Scientist: The target is a PPOX class F420-dependent oxidoreductase of the TIGR03667 family, from Actinomycetota: MELMPGAKHRLESDHVVWLTTITDDGAPAPYPVWFVVDGEDVVVFSAPSARRVRNIAQRPRVSLNFNSDQFGGDVWVISGTAQLTSDVLPSSAPGYLAKYAESIERDLQTTVEAIDATYNTEIRIRIERVVTV

The starting antibody Fv is: VH: QVQLQQSGPRLVRPSQTLSLTCAISGDSSSIGIKLYSWIRQSPSRGLEWLGRTYYNSNWRNDYAVSVKSRITVNPDTSRNQFTLQLNSVTPEDTALYYCARDVLYLDGITPAYWGQGTLVTVSS VL: QSALTQPASVSGSPGQSITISCTGTSSDVGDYDSVSWYQQHPDKAPKVLLYDVKQRPSGVSSRFSGSKSGNTASLTISGLQAEDQADYHCSSDDSSYRTVFGGGTKLTVL

Co-folded model of the target and the binder:
Amino acid sequence: MELMPGAKHRLESDHVVWLTTITDDGAPAPYPVWFVVDGEDVVVFSAPSARRVRNIAQRPRVSLNFNSDQFGGDVWVISGTAQLTSDVLPSSAPGYLAKYAESIERDLQTTVEAIDATYNTEIRIRIERVVTV
Amino acid sequence: QVQLQQSGPRLVRPSQTLSLTCAISGDSSSIGIKLYSWIRQSPSRGLEWLGRTYYNSNWRNDYAVSVKSRITVNPDTSRNQFTLQLNSVTPEDTALYYCARDVLYLDGITPAYWGQGTLVTVSS
Amino acid sequence: QSALTQPASVSGSPGQSITISCTGTSSDVGDYDSVSWYQQHPDKAPKVLLYDVKQRPSGVSSRFSGSKSGNTASLTISGLQAEDQADYHCSSDDSSYRTVFGGGTKLTVL
């Protein structure tokens, strides 16, 4: 199964998705992350030492979900496999600055240069399955 | 800007439930996931994070191991509030209690905006 | 869940640089970049100085900087000023994303 229209809409419109990785002791660890879409891939940036990077290095299968509506509808869960690449700048990813430049200044209270210097591990998640309710 | 206003009783008897409310204003960001914490502070223990509430398809809670068996955090979205309930209190629960709005950074979550604090005394 | 260790007090004279340490384990400080630093003046709530070890929010003076080596994170205050006299706390996330604080450090400006 490839991209359903509803999943494609959330990937194009939402600013945050919940990325679940598996910790060293086997526990699921969901975390909200910034992301961009590149074809069939969801792309996330983290520092090299981030917990999610270590989790993925050990266990690369991951889950992504968007928040449901208040009644538990509009549920979209994406399963995929993540690959890690070092020294990839968020600002060089197509669409990243268009999506997040305001949030970098306002929410993180920092600069694009600081983001590129710190959060330069690319987490590239190949979409393999989409589930809806 | 985000403001957190705390309310609740300042004196609680041993074995009872400590109950505090945090009212939130100015948190209208359309982008962020909203996360809220309770923290307490005492001279002997310093700052102690108690728990966090957030929405991920349902309201979810993470609690500190030290209080996990006694704590509940309840969101009240209709009143833009969230509450702390700590059961079976003892004098060792005497502390200055804070609510906080966490900020999601790219790799971590940090209590960034804090309420004014409520000193709660547990005694007979 | 282990507490992070900070010195109880530190002192310095105006214009000097001082460093406050925050020591944990590999699972909270060493392996991950989740350390935050807070300044707390008397009768006030803590204010974030740094997040993710060394990231400084806008509005925080560049005199505050952070670093990490091994299992120890450090806050450095350069050009010490009278208003820097406060309590300083560190925090980190544990492996389950729960927050753990250090014991706090009282900074006295001489």

Where does it sit?

Colleague: VH CDR-H3 reaches among target W34, L108 and Y119, with VH D107 pairing with target R52. VH CDR-H2 lies by target W18 and N67, while VL loops flank target R51 and T118. Every structure and outcome here is computed, with no affinity measurement behind it. Numbering is sequential along each chain.

Scientist: I'm worried that Y to K at VH position 105, with Y to F at VL position 97, might wreck binding. Should I be?

Colleague: Binding is predicted to worsen, so the start remains the working design. VH K105 still rests against target L108. VL F97 keeps target Y31 but trades target A29 and R51 for W18 and P32. Either mutation could be responsible.

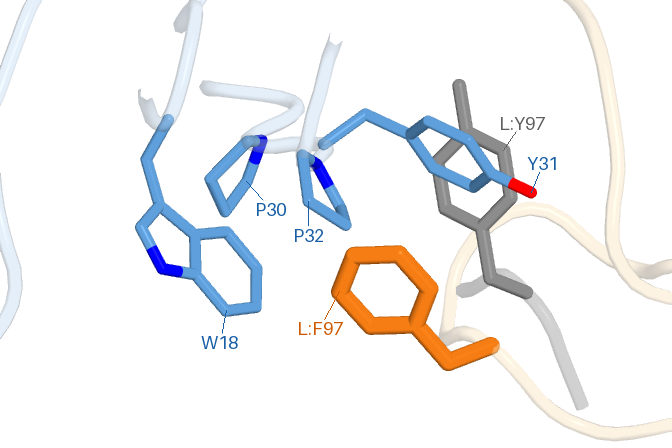
Y to F at VL position 97 near target W18, Y31 and P32, with the old binder overlaid on the new pose, the old side chain gray, the new orange and the target blue. Only one of the repeated predictions is pictured each time, with dashes for its possible hydrogen bonds; only those that persist from model to model count as bonds in the text.

Scientist: If the binder carried Q to M at VL position 55, would binding get stronger?

Colleague: Yes, it is predicted to strengthen, and this becomes the working design. The CDR-L2 glutamine hydrogen-bonds to target T118, whereas methionine lies across target T110, A114, T118 and Y119. Their methyl groups and aromatic ring probably suit a long, nonpolar side chain.

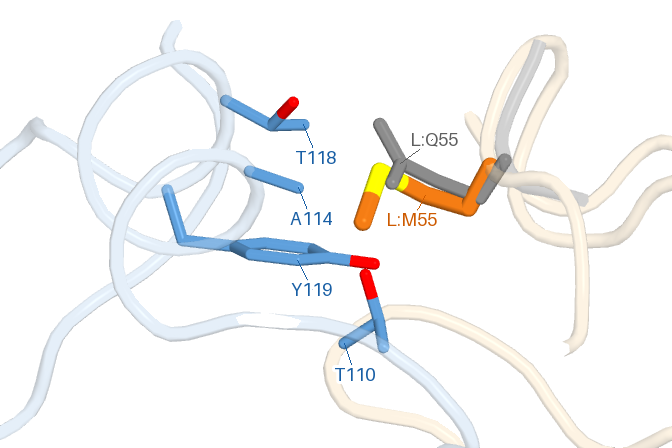
Q to M at VL position 55, with target T110, A114, T118 and Y119.

Scientist: Is binding diminished with Y to F at VH position 55 and D to S at VL position 52?

Colleague: Yes, predicted binding is diminished, so neither is kept. VH F55 still touches target N67, and VL S52 retains the hydrogen bond to target Y119. VL M55 loses its contact with that tyrosine, which may matter, but the mutated residues' own contacts don't explain the decline.

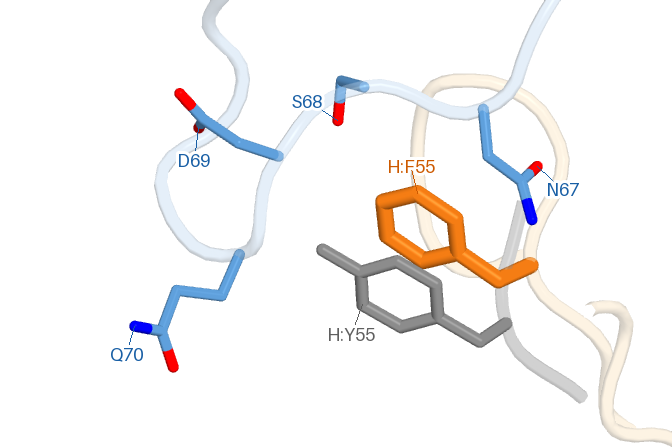
Y to F at VH position 55, with target N67, S68, D69 and Q70.

Scientist: Is it a worse binder than the working design after L to W at position 104, Y to V at 105 and D to A at 107, all in VH?

Colleague: No, it is expected to bind about the same, and the working design stands. VH W104 extends beyond target Y31 and P32 to V16, V33 and W34, while VH V105 keeps the tyrosine's contacts. VH A107 gives up the salt bridge to target R52. Added packing may offset the lost charge pair.

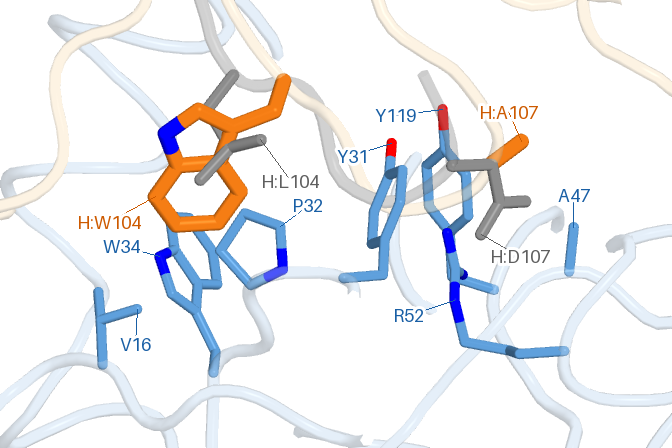
D to A at VH position 107 and L to W at VH position 104, with target V16, Y31, W34 and R52.

Scientist: Does L to W at VH position 106, with Y to E at VL position 32 and Y to L at VL position 51, make the association less stable?

Colleague: Yes, it is predicted to be far less stable, and all are dropped. VH W106 keeps the leucine's contacts and adds target I115. However, VL E32 no longer leans on target R51, and VL L51, in the framework, lacks the hydroxyl that bonds to target L108's backbone. These losses may be costly, or tryptophan may crowd its pocket.

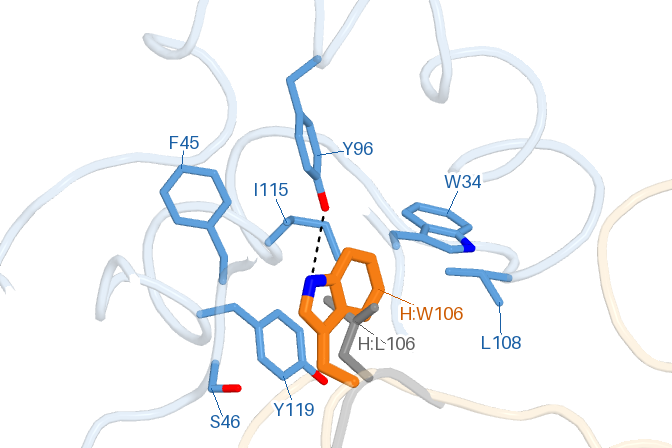
L to W at VH position 106, with target W34, L108, I115 and Y119.

Scientist: Should I worry about S to Y at position 57, L to E at 106 and D to A at 107, all in VH?

Colleague: Yes, binding is predicted to worsen, so none carries forward. VH E106 takes over the salt bridge to target R52 from VH D107, but abandons target W34 and L108. VH Y57 loses the serine's hydrogen bonds to target N67 and S68. Moving the charge seems to preserve the pairing at the expense of hydrophobic packing.

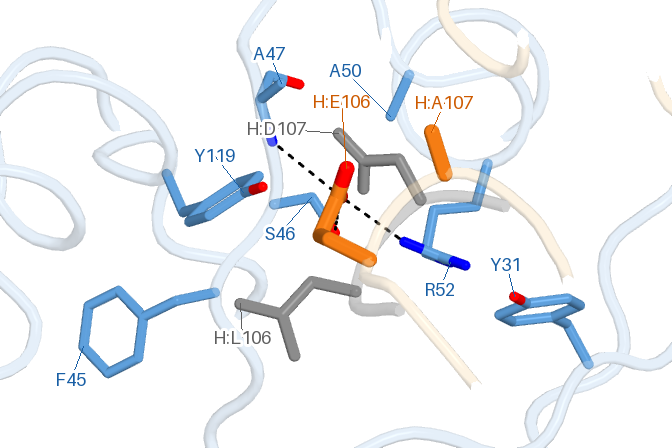
L to E at VH position 106 and D to A at VH position 107, with target S46, A47, R52 and Y119.

Scientist: Would L to M at VH position 106, with M to I at VL position 55, strengthen binding?

Colleague: No, modelled binding weakens instead, and both are dropped. VH M106 has the same partners as leucine. VL I55 keeps target T118 and Y119 but loses T110 and A114. The shorter, branched isoleucine may not span that patch, though its effect isn't isolated.

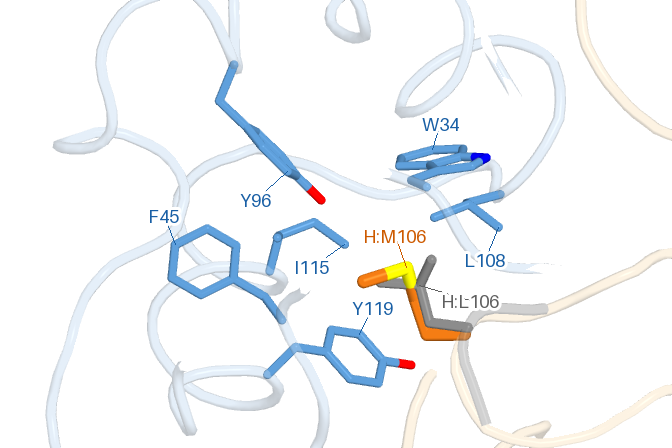
L to M at VH position 106, with target W34, L108 and Y119.

Scientist: Is binding diminished by Y to E at VL position 97?

Colleague: No, it is predicted to be about the same, and the working design keeps tyrosine. Glutamate exchanges contact with target Y31 for a salt bridge to target R51, apparently an even trade.

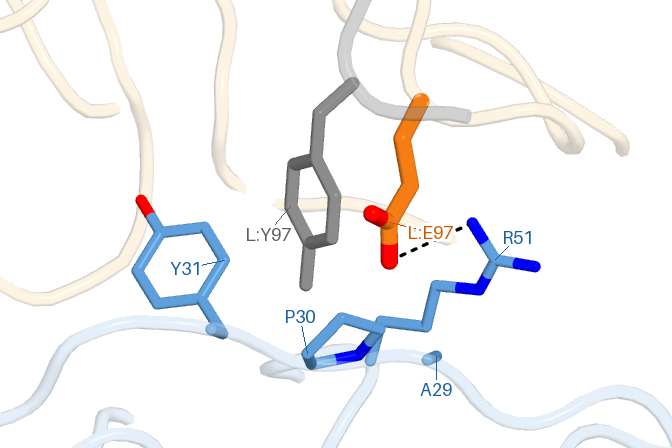
Y to E at VL position 97, with target Y31 and R51.

Scientist: Is it a worse binder after N to G at VH position 56, D to E at VL position 93 and Y to I at VL position 97?

Colleague: No, it is predicted to bind better and becomes the working design. In CDR-L3, VL D93 has no lasting target contact, but the longer glutamate touches and hydrogen-bonds to target Y31. VL I97 stays against that ring too. VH G56 lets go of target W18, which VH W59 and R60 now meet. Glutamate's reach and glycine's flexibility may both help, but the credit can't be divided.

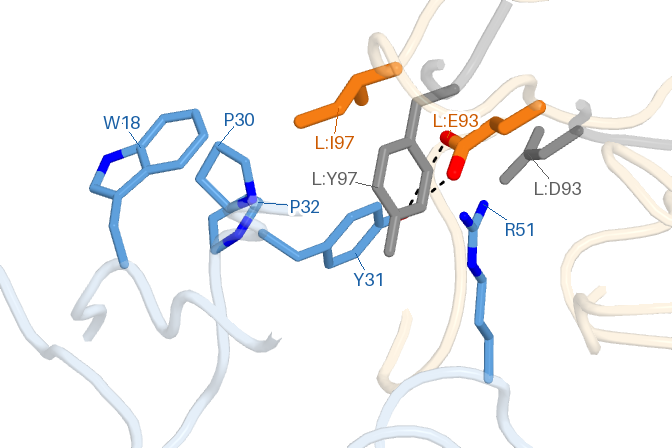
Y to I at VL position 97 and D to E at VL position 93, with target W18, Y31 and R51.

Scientist: Does L to F at VH position 106, with D to S at VH position 107, destabilize the association?

Colleague: No, predicted stability is about the same, and the working design is unchanged. VH F106 keeps the leucine's partners and adds target F45 and I115. VH S107 loses the salt bridge to target R52 and the hydrogen bonds to target S46 and A47. A fuller pocket may compensate for those polar losses.

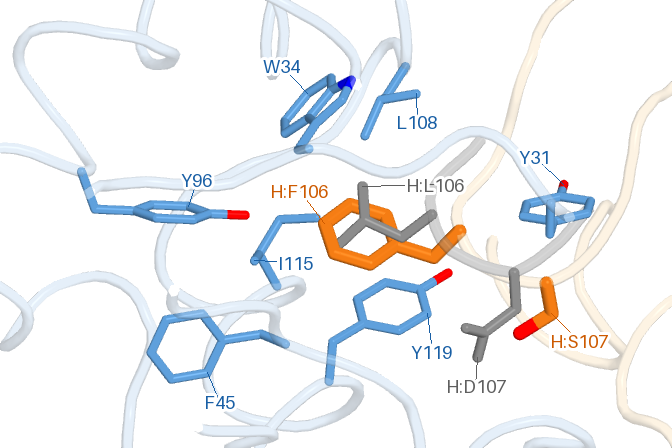
L to F at VH position 106 and D to S at VH position 107, with target W34, F45, L108, I115 and Y119.

Scientist: Should I worry about Y to G at VL position 32, with I to Y at VL position 97?

Colleague: No, computed binding improves, and both enter the working design. VL G32 gives up the tyrosine's hydrogen bond to target R51 and only grazes the surface. The restored VL Y97 covers target A29 and R51 as well as Y31. Removing one ring may let the other settle beside the arginine.

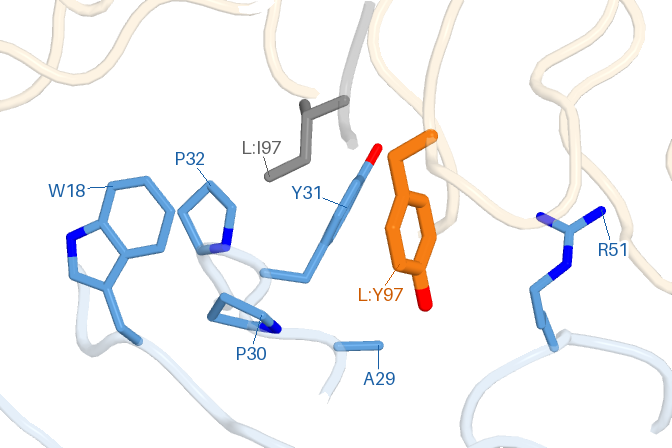
I to Y at VL position 97, with target A29, Y31 and R51.

Scientist: Would binding get stronger with N to Q at VH position 58, E to D at VL position 93 and Y to F at VL position 97?

Colleague: No, it is predicted to weaken, and none is kept. VH Q58 loses target N67. The shorter VL D93 no longer reaches target Y31, and VL F97 trades target A29 and R51 for P30. Any of these losses could contribute.

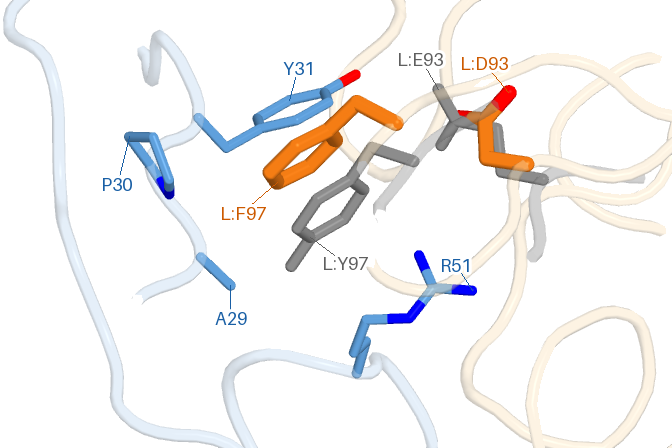
Y to F at VL position 97 and E to D at VL position 93, with target A29, P30, Y31 and R51.

Scientist: Is binding diminished with V to I at VH position 103, L to K at VH position 106 and Y to F at VL position 97?

Colleague: Yes, modelled binding is diminished, so the working design stays. Either residue at VH position 103 only brushes target D107. VH K106 hydrogen-bonds to target Y96 and the backbone of target F45, but loses target I115, and its charge may sit poorly among nonpolar neighbours. VL F97 again loses target R51, so lysine can't be singled out.

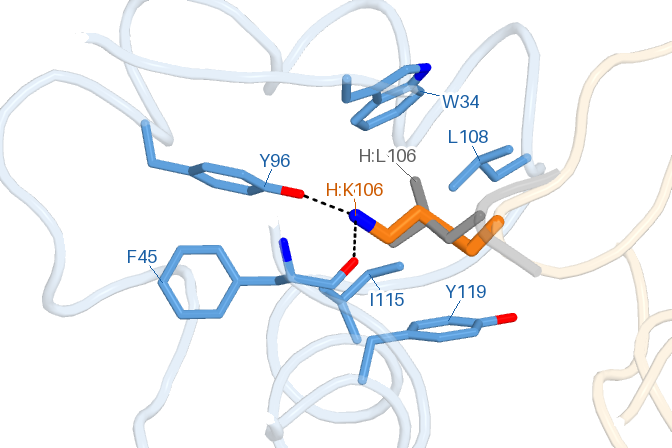
L to K at VH position 106, with target W34, F45, Y96 and I115.

Scientist: Is it a worse binder after S to D at VL position 95?

Colleague: No, it is expected to bind about the same, and serine stays. Serine skims target R51, while aspartate forms a salt bridge with it. The cost of stripping water from both charges may cancel the gain.

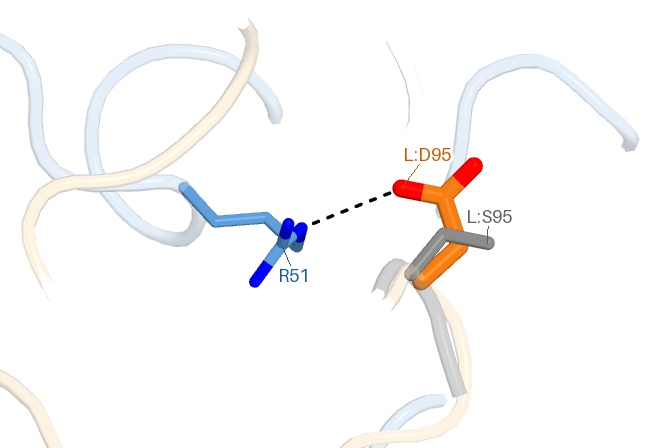
S to D at VL position 95, with target R51.

Scientist: Which design is best overall?

Colleague: The one carrying VH G56 with VL G32, M55 and E93, predicted to bind far better than the start through a confidently modelled interface: VH: QVQLQQSGPRLVRPSQTLSLTCAISGDSSSIGIKLYSWIRQSPSRGLEWLGRTYYGSNWRNDYAVSVKSRITVNPDTSRNQFTLQLNSVTPEDTALYYCARDVLYLDGITPAYWGQGTLVTVSS VL: QSALTQPASVSGSPGQSITISCTGTSSDVGDGDSVSWYQQHPDKAPKVLLYDVKMRPSGVSSRFSGSKSGNTASLTISGLQAEDQADYHCSSEDSSYRTVFGGGTKLTVL

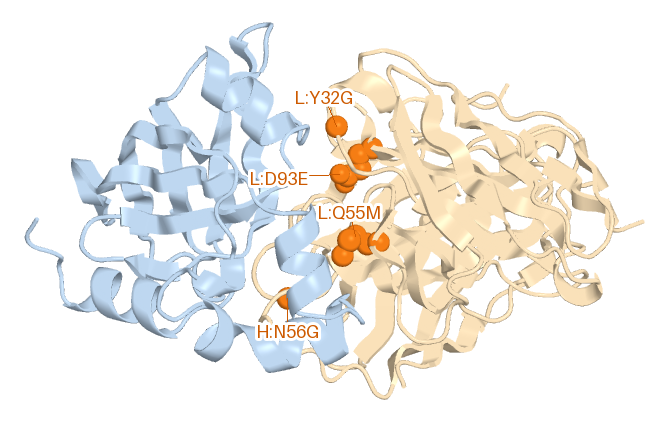
The final complex, with the target pale blue, the binder pale orange and the side chains that differ from the start as orange spheres.

Scientist: So what does this target want from a binder?

Colleague: The predictions favor a nonpolar residue such as leucine at VH position 106, among target W34, L108, I115 and Y119, with VH D107 pairing with target R52. Designs lacking that aspartate break even only alongside added packing. They also favor methionine at VL position 55, spanning target T110 to Y119, and VL E93 and Y97 around target Y31 and R51, accompanied by glycines at VH position 56 and VL position 32.

Designs with a charge at VH position 106, isoleucine at VL position 55, phenylalanine at VL position 97 or leucine replacing VL Y51 all have weaker predicted binding, though each carries other mutations too. Extra salt bridges to target R51 bring no predicted gain.